The binder, a nanobody, covers a patch of a bacterial antibiotic biosynthesis monooxygenase where a helical face lies beside several β-strands. Every structure and outcome here is computed, and no affinity is measured.

Target: MVIVVFGTKMRADADLEDYARHSQRMRELVQQIPGFISIKGFVGEDGEEISIARFDSESAVKAWRSHPEHLLTQRRAREIFYASYWVQVCHTVRDYEWGLDTGRVNRFAASRDSG

Starting binder: QVQLVESGGGLVQAGDSLRLSCAASGRTSILFAMAWFRQAPGKEREFVAAINLDGGSTYYADSVRGRFTISKDNAKNTVNLRMNSLKSEDTAIYYCAASAAPFERYLPNEKVYLYWGQGTQVTVSS

Predicted structure:
């Protein structure tokens, strides 16, 4: 599994309605990428916005990163929306959850490629 | 496409309670937040309450804080607004709205909501 962490700070003069329209389109498109799992957004106390996107493979991330509409939107976002951004692309080494009712449950099938 | 359907509106007396529900259907996995707005006759639409669908954080307009409670039911893709201690000034059409944009600090701003329901009438008589 590959995780993309994307942090942004918006320009003070960014058009929020226009940004919301672009964000909606990107979220619609990414769901069509085979291997997309999920995306979740957060806002820090300093106003930084962080998104965590999960894909089942590097090829899924590459398909999304190279998508023509995504590339155009990223370029425009640098020009008119973002004051700054950073990106980290990570490989999952361990994945589990713990719940009060379920206990620990491992979610990562790392041995899939052993065959 | 996201579709939002409000229910639970009606006529009540001042001091009563009422519960509004908003059911979301379609591509709901893209949604970041859901909110309630309201519009009284001759007035501009105003923010009432919002909820972050991932973390459950809630936000309220000052005029309803302490009286209204927004909550979500993840199993049914439903957001509820429980309205207690209703006043005649709460009379309005209540709209459910949803946003896919991941910017929590702008949740009171109607411009970040691209999906809207048709509205449900709430009338509070004295």
């Amino acid at each position: 599994m590959v995780i993309v962490v994307f942090g942004t700070k918006m320009r003070a003069d960014a058009d929020l309605e226009d940004y919301a329209r672009h964000s909606q389109r990107m979220r619609e498109l990414v769901q069509q990428i085979p291997g997309f799992i999920s995306i979740k957004g957060f806002v820090g106390e300093d106003g930084e916005e962080i998104s965590i996107a999960r894909f089942d493979s590097e090829s899924a991330v590459k398909a999304w990163r190279s998508h023509p509409e995504h590339l155009l939107t990223q370029r425009r976002a640098r020009e008119i929306f973002y004051a700054s951004y950073w990106v980290q692309v990570c490989h999952t080494v361990r994945d589990y959850e713990w719940g009060l009712d379920t206990g620990r449950v491992n979610r990562f099938a790392a041995s899939r490629d052993s065959g | 496409q996201v579709q939002l359907v409000e229910s639970g509106g009606g006529l009540v007396q001042a001091g009563d309670s009422l519960r509004l529900s908003c059911a979301a259907s379609g591509r709901t996995s893209i949604l970041f937040a859901m909110a309630w707005f309201r519009q009284a006759p001759g007035k501009e639409r105003e923010f009432v309450a919002a909820i972050n669908l991932d973390g459950g954080s809630t936000y309220y307009a000052d005029s309803v804080r302490g009286r209204f409670t927004i909550s979500k039911d993840n199993a049914k893709n439903t957001v509820n607004l429980r309205m207690n201690s209703l006043k005649s000034e709460d009379t309005a059409i209540y709209y459910c709205a949803a946003s896919a944009a991941p910017f929590e600090r702008y949740l009171p701003n109607e411009k970040v909501y691209l999906y809207w329901g048709q509205g449900t009438q709430v009338t509070v008589s004295s």

Numbering is sequential along each chain, not an antibody scheme. Each step mutates the reference, meaning the best binder so far.

## Step 1: P102→I

Binder P102, in CDR3, rests against target R27. Predicted binding of the P102→I variant shows a large gain over the start. Isoleucine keeps that contact and reaches target I39 and G41, probably filling space between helix and strand. Binder F103 also shifts from target Y19 to G41. This becomes the reference.

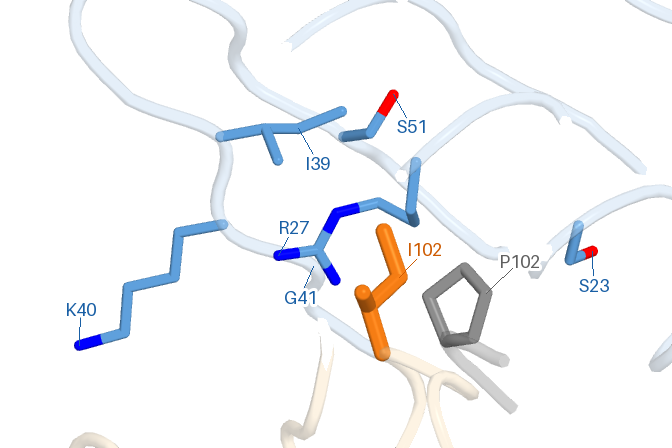
P102→I, with the old side chain gray, the new orange, and target residues including R27, I39 and G41 blue. Each close-up shows one of several predicted models, with close polar atoms joined by dashes; a bond that most other predictions lack is treated as absent in the text.

## Step 2: A101→V + I102→L

In CDR3, A101 has no steady partner, while I102 meets target R27, I39 and G41. With both mutations, the modelled binder appears to bind more tightly. Valine contacts target Y19 and A20, and leucine retains target R27 and I39. Extra nonpolar packing on the helix may help, though neither mutation is isolated. Both are carried forward.

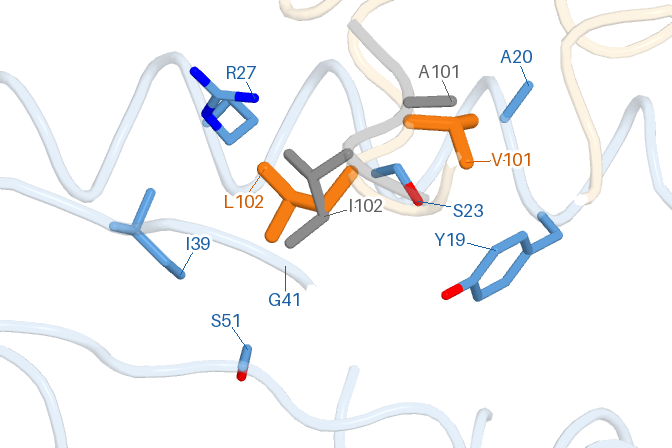
A101→V + I102→L near target Y19, A20, R27 and I39.

## Step 3: F32→S + F103→T

F32 in CDR1 grazes target R27; F103 lies across target G41, F42, V43, E49 and I50. With this pair, predicted affinity falls. Serine hydrogen-bonds to target R27, but threonine reaches only E49, likely being too small to cover the strands. The reference stands.

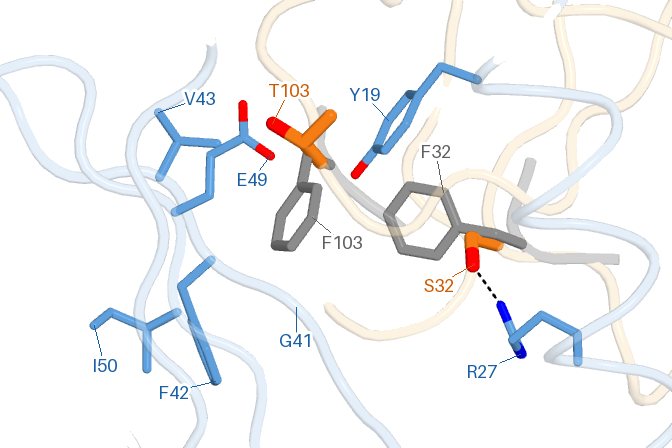
F32→S + F103→T with target R27, F42, V43 and E49.

## Step 4: F32→Q + V112→N

F32 skims target R27, and V112 in CDR3 skims target L16 and A20. Once these mutations are in, affinity is expected to be much lower. The binder adopts another pose, with glutamine against target S38 and asparagine near target R27 and Q31. Polar replacements may unsettle the loops. Neither is kept.

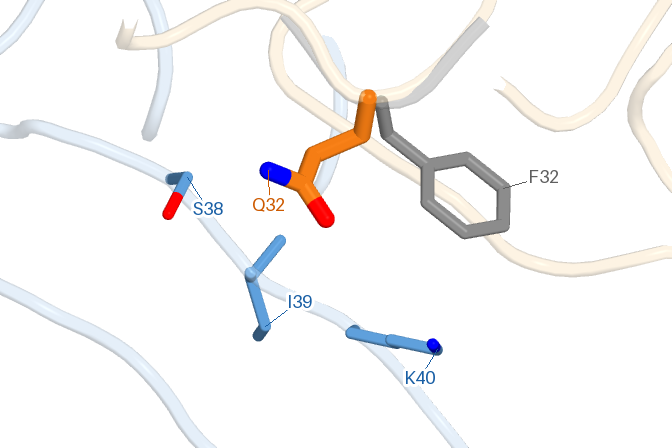
F32→Q near target S38, I39 and K40, with the old binder overlaid on the new pose.

## Step 5: I30→M + N109→D + L114→I

I30 in CDR1 contacts target R27 and E28. In CDR3, N109 brushes target L16, and L114 sits on target A20, R21 and Q24. Computed binding shows a loss relative to the reference, which stays. The new residues keep the same partners, so the contacts leave this unexplained.

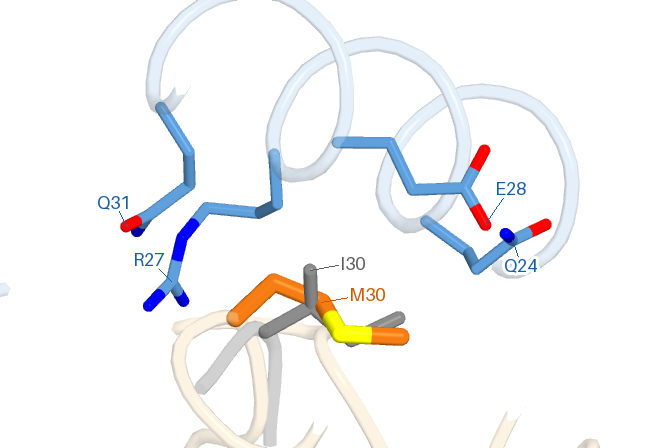
I30→M beside target R27 and E28.

## Step 6: I30→F + F32→L + Y106→I

I30 leans on target R27 and E28, with F32 nearby. Y106 in CDR3 touches target L16 and hydrogen-bonds to target E49. With these mutations, the binder is predicted to bind far less tightly. No reliable placement emerges, so the cause is unclear, and the set is dropped.

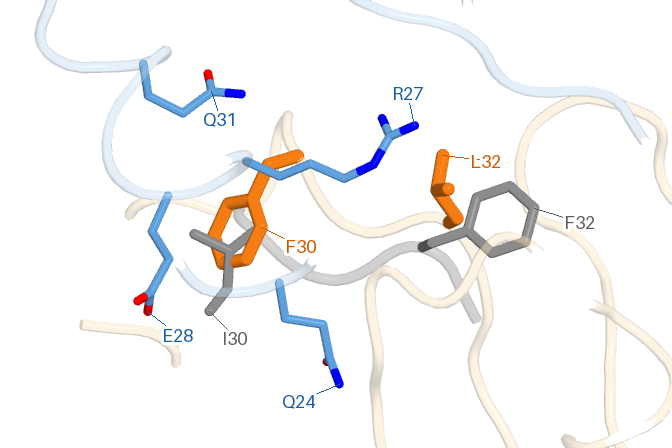
I30→F + F32→L with target Q24, R27, E28 and Q31.

## Step 7: F32→E

F32 makes only glancing contact with target R27. With F32→E, computed affinity falls sharply. Glutamate forms a salt bridge to that arginine, while binder I30 loses its backbone hydrogen bond to it. The charge may redirect the arginine, or phenylalanine may be needed to shape the loop. F32 stays.

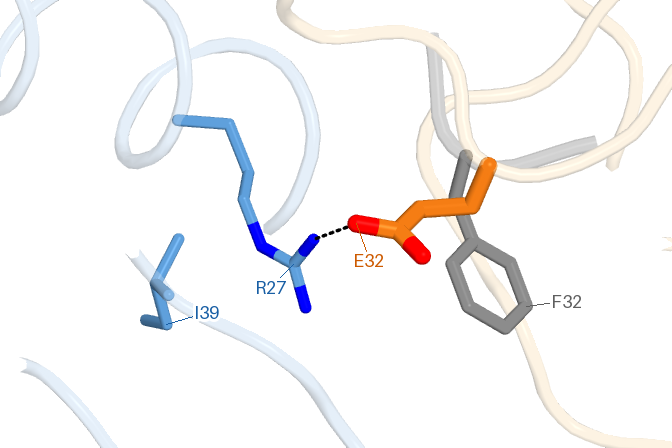
F32→E near target R27 and I39.

## Step 8: F32→N + F103→A + Y106→F

F32 borders target R27, F103 covers the strands, and Y106 bonds to target E49. Once all are replaced, expected affinity is far lower. Asparagine remains peripheral, alanine touches only target E49, and phenylalanine, lacking the hydroxyl, meets target M10 and L16. Lost strand coverage and hydrogen bonding plausibly both contribute. The reference holds.

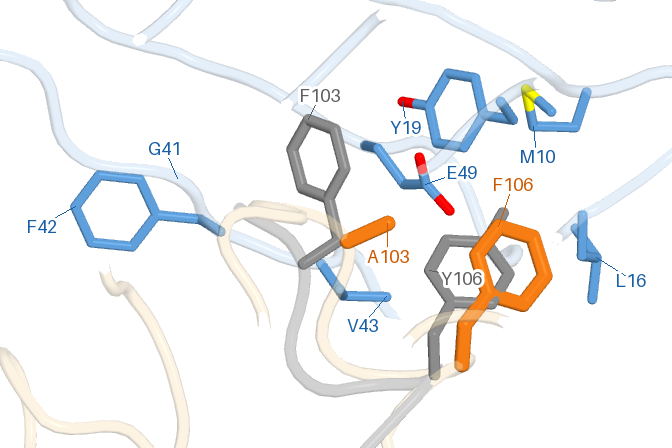
F103→A + Y106→F among target M10, L16, V43 and E49.

## Step 9: Y106→R + L114→K

Y106 engages target L16 and E49; L114 lies along target A20, R21 and Q24. Modelled binding shows a large loss against the reference. The variant has no dependable pose and is discarded. Burying positive charge at these packing sites may be costly.

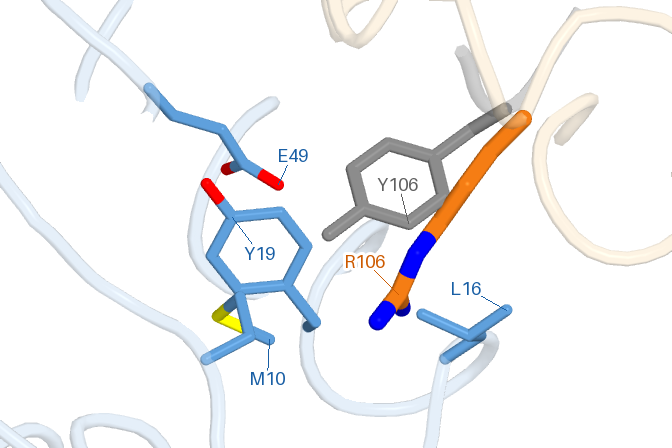
Y106→R overlaid on the earlier pose, near target L16 and E49.

## Step 10: V112→I + L114→S

V112 lightly touches target L16 and A20, while L114 presses on the helix. With this pair, the binder appears much weaker in the prediction. Its placement is uncertain, but serine would likely give up leucine's nonpolar packing. The reference is unchanged.

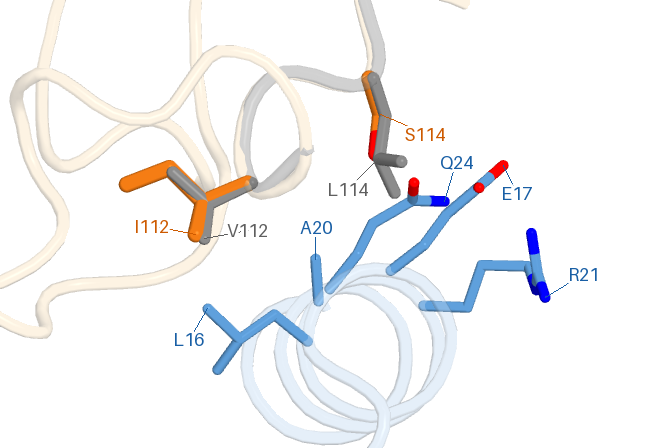
V112→I + L114→S overlaid on the earlier pose, by target L16, A20, R21 and Q24.

## Step 11: F32→I + Y106→L

F32 grazes target R27, and Y106 spans target L16 and E49. With these mutations, predicted affinity drops steeply. Isoleucine settles against target R27, and leucine against target L16 and Y19. Hydrogen bonds to target E49, R27 (from binder I30) and G47 (from binder R105) disappear, probably outweighing the new packing. Neither mutation is retained.

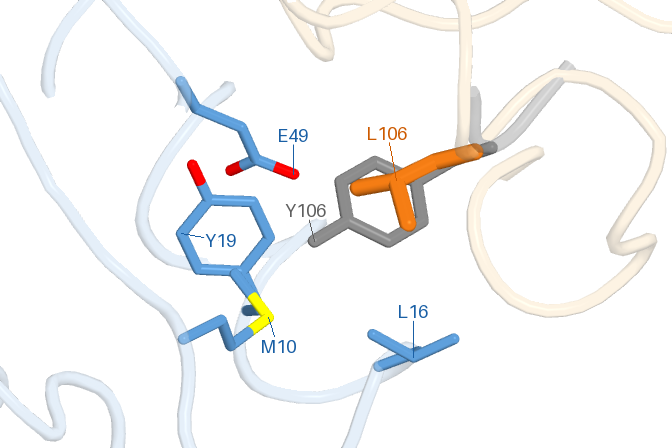
Y106→L with target L16, Y19 and E49.

## Step 12: R27→H

The binder's own R27, in CDR1, brushes target E28 and Q32. Once histidine replaces it, expected affinity is about unchanged. Histidine only skims target Q31, suggesting a peripheral position. The reference keeps arginine.

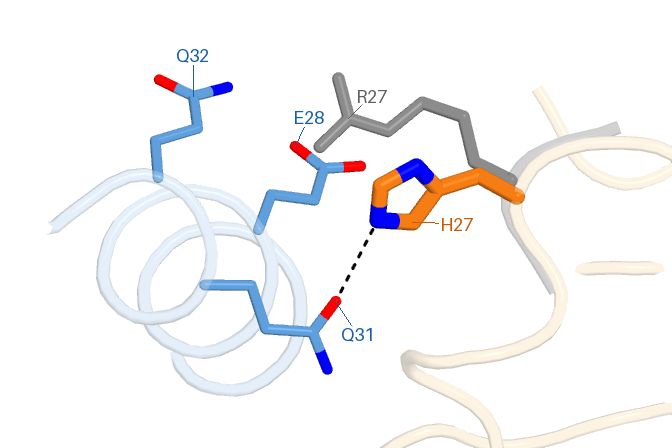
Binder R27→H near target E28, Q31 and Q32.

## Step 13: I30→S + F103→L

I30 rests on target R27 and E28, and F103 on the strands. Predicted binding shows a large loss. Serine hydrogen-bonds to target Q24. Leucine keeps target E49 but otherwise turns toward M10 and Y19, and binder Y106 loses its hold on that glutamate. The flat phenyl ring probably fits the strands better, though its effect is not isolated. The reference stands.

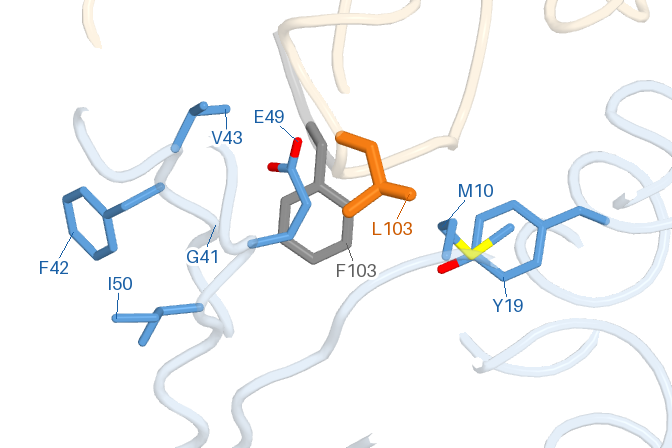
F103→L among target M10, Y19, V43 and E49.

## Step 14: L102→R + F103→L + Y106→F

L102 touches target R27 and I39, while binder F103 and Y106 share target E49. With these mutations, the binder is computed to bind far less tightly. No trustworthy pose results; repulsion between the new arginine and target R27 is one possible cause. All are dropped.

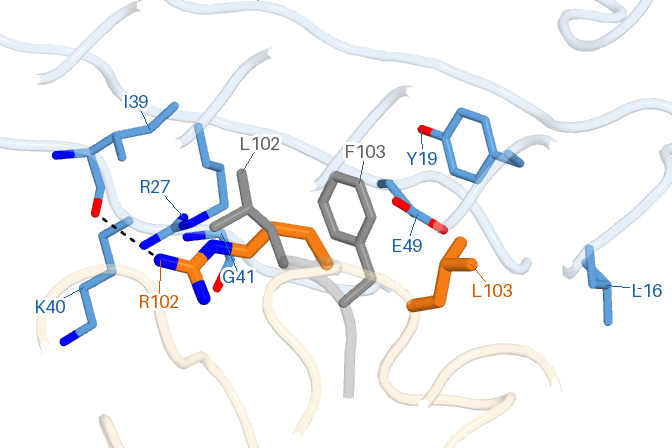
L102→R + F103→L with target R27, I39, G41 and E49.

## Step 15: R27→Y + S29→H + L102→Y

Binder R27 skims target E28 and Q32, S29 in CDR1 hydrogen-bonds to target Q31, and binder L102 contacts target R27 and I39. With this set, modelled affinity falls sharply. Binder Y27 lies against target E28 and binder Y102 keeps leucine's partners, but histidine loses the bonding to target Q31, which may contribute. The reference holds.

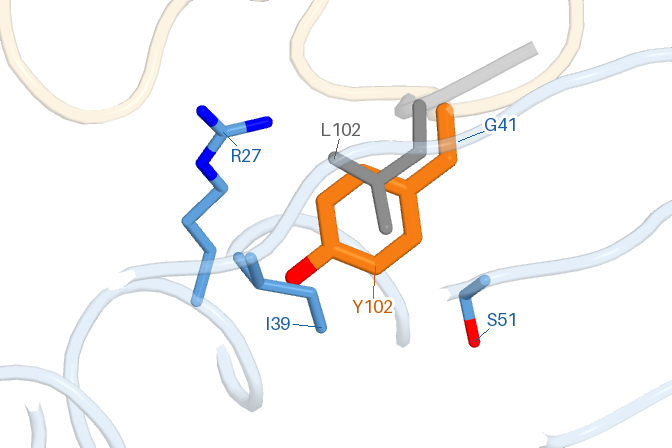
L102→Y beside target R27, I39, G41 and S51.

## Step 16: N52→T + V112→I + Y115→H

N52 in CDR2 has no steady target contact, and V112 grazes target L16 and A20. Y115 in CDR3 leans on and hydrogen-bonds to target Q24. Once these mutations are in, affinity is predicted to be higher. Histidine keeps the hydrogen bond, threonine and isoleucine add no partners, and binder I30 gains contact with target Q24. A subtle loop adjustment is possible, but no single mutation can be credited. All are kept.

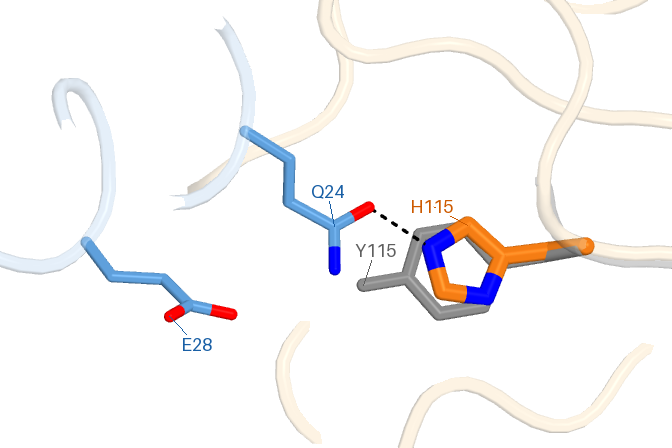
Y115→H near target Q24 and E28.

## What the predictions favor

The best design comes from step 16 and is predicted to bind far better than the start. It carries N52→T + A101→V + P102→L + V112→I + Y115→H.

Final binder: QVQLVESGGGLVQAGDSLRLSCAASGRTSILFAMAWFRQAPGKEREFVAAITLDGGSTYYADSVRGRFTISKDNAKNTVNLRMNSLKSEDTAIYYCAASAVLFERYLPNEKIYLHWGQGTQVTVSS

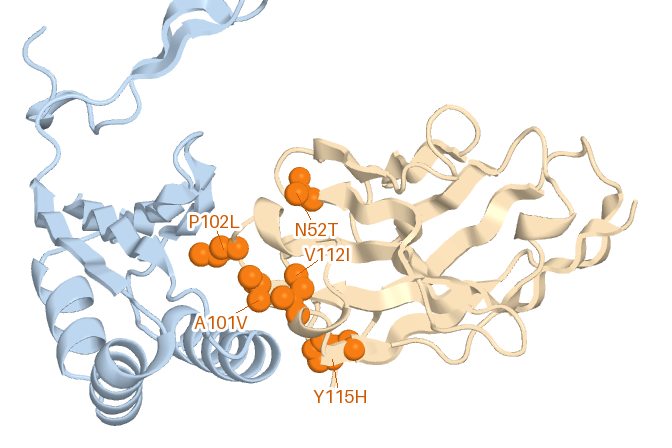
The final complex, with the target pale blue, the binder pale orange and side chains differing from the start as orange spheres.

On the target's strands, the predictions favor a branched aliphatic residue at binder position 102, reaching target I39, and the ring of binder F103 across target G41 to V43. Target E49 takes a salt bridge from binder R105 and a hydrogen bond from binder Y106.

Along the helix, they favor nonpolar packing from binder I30, V101 and L114, with hydrogen bonds from binder S29 to target Q31 and binder H115 to target Q24. Most of these preferences are inferred from combined mutations or retained contacts.

They disfavor shrinking binder F103, removing the Y106 hydroxyl, making position 114 polar, or putting positive charge at 102 or 106. Binder F32 is best left alone despite its slight contact: every variant replacing it is predicted to be weaker, even one that gains a salt bridge.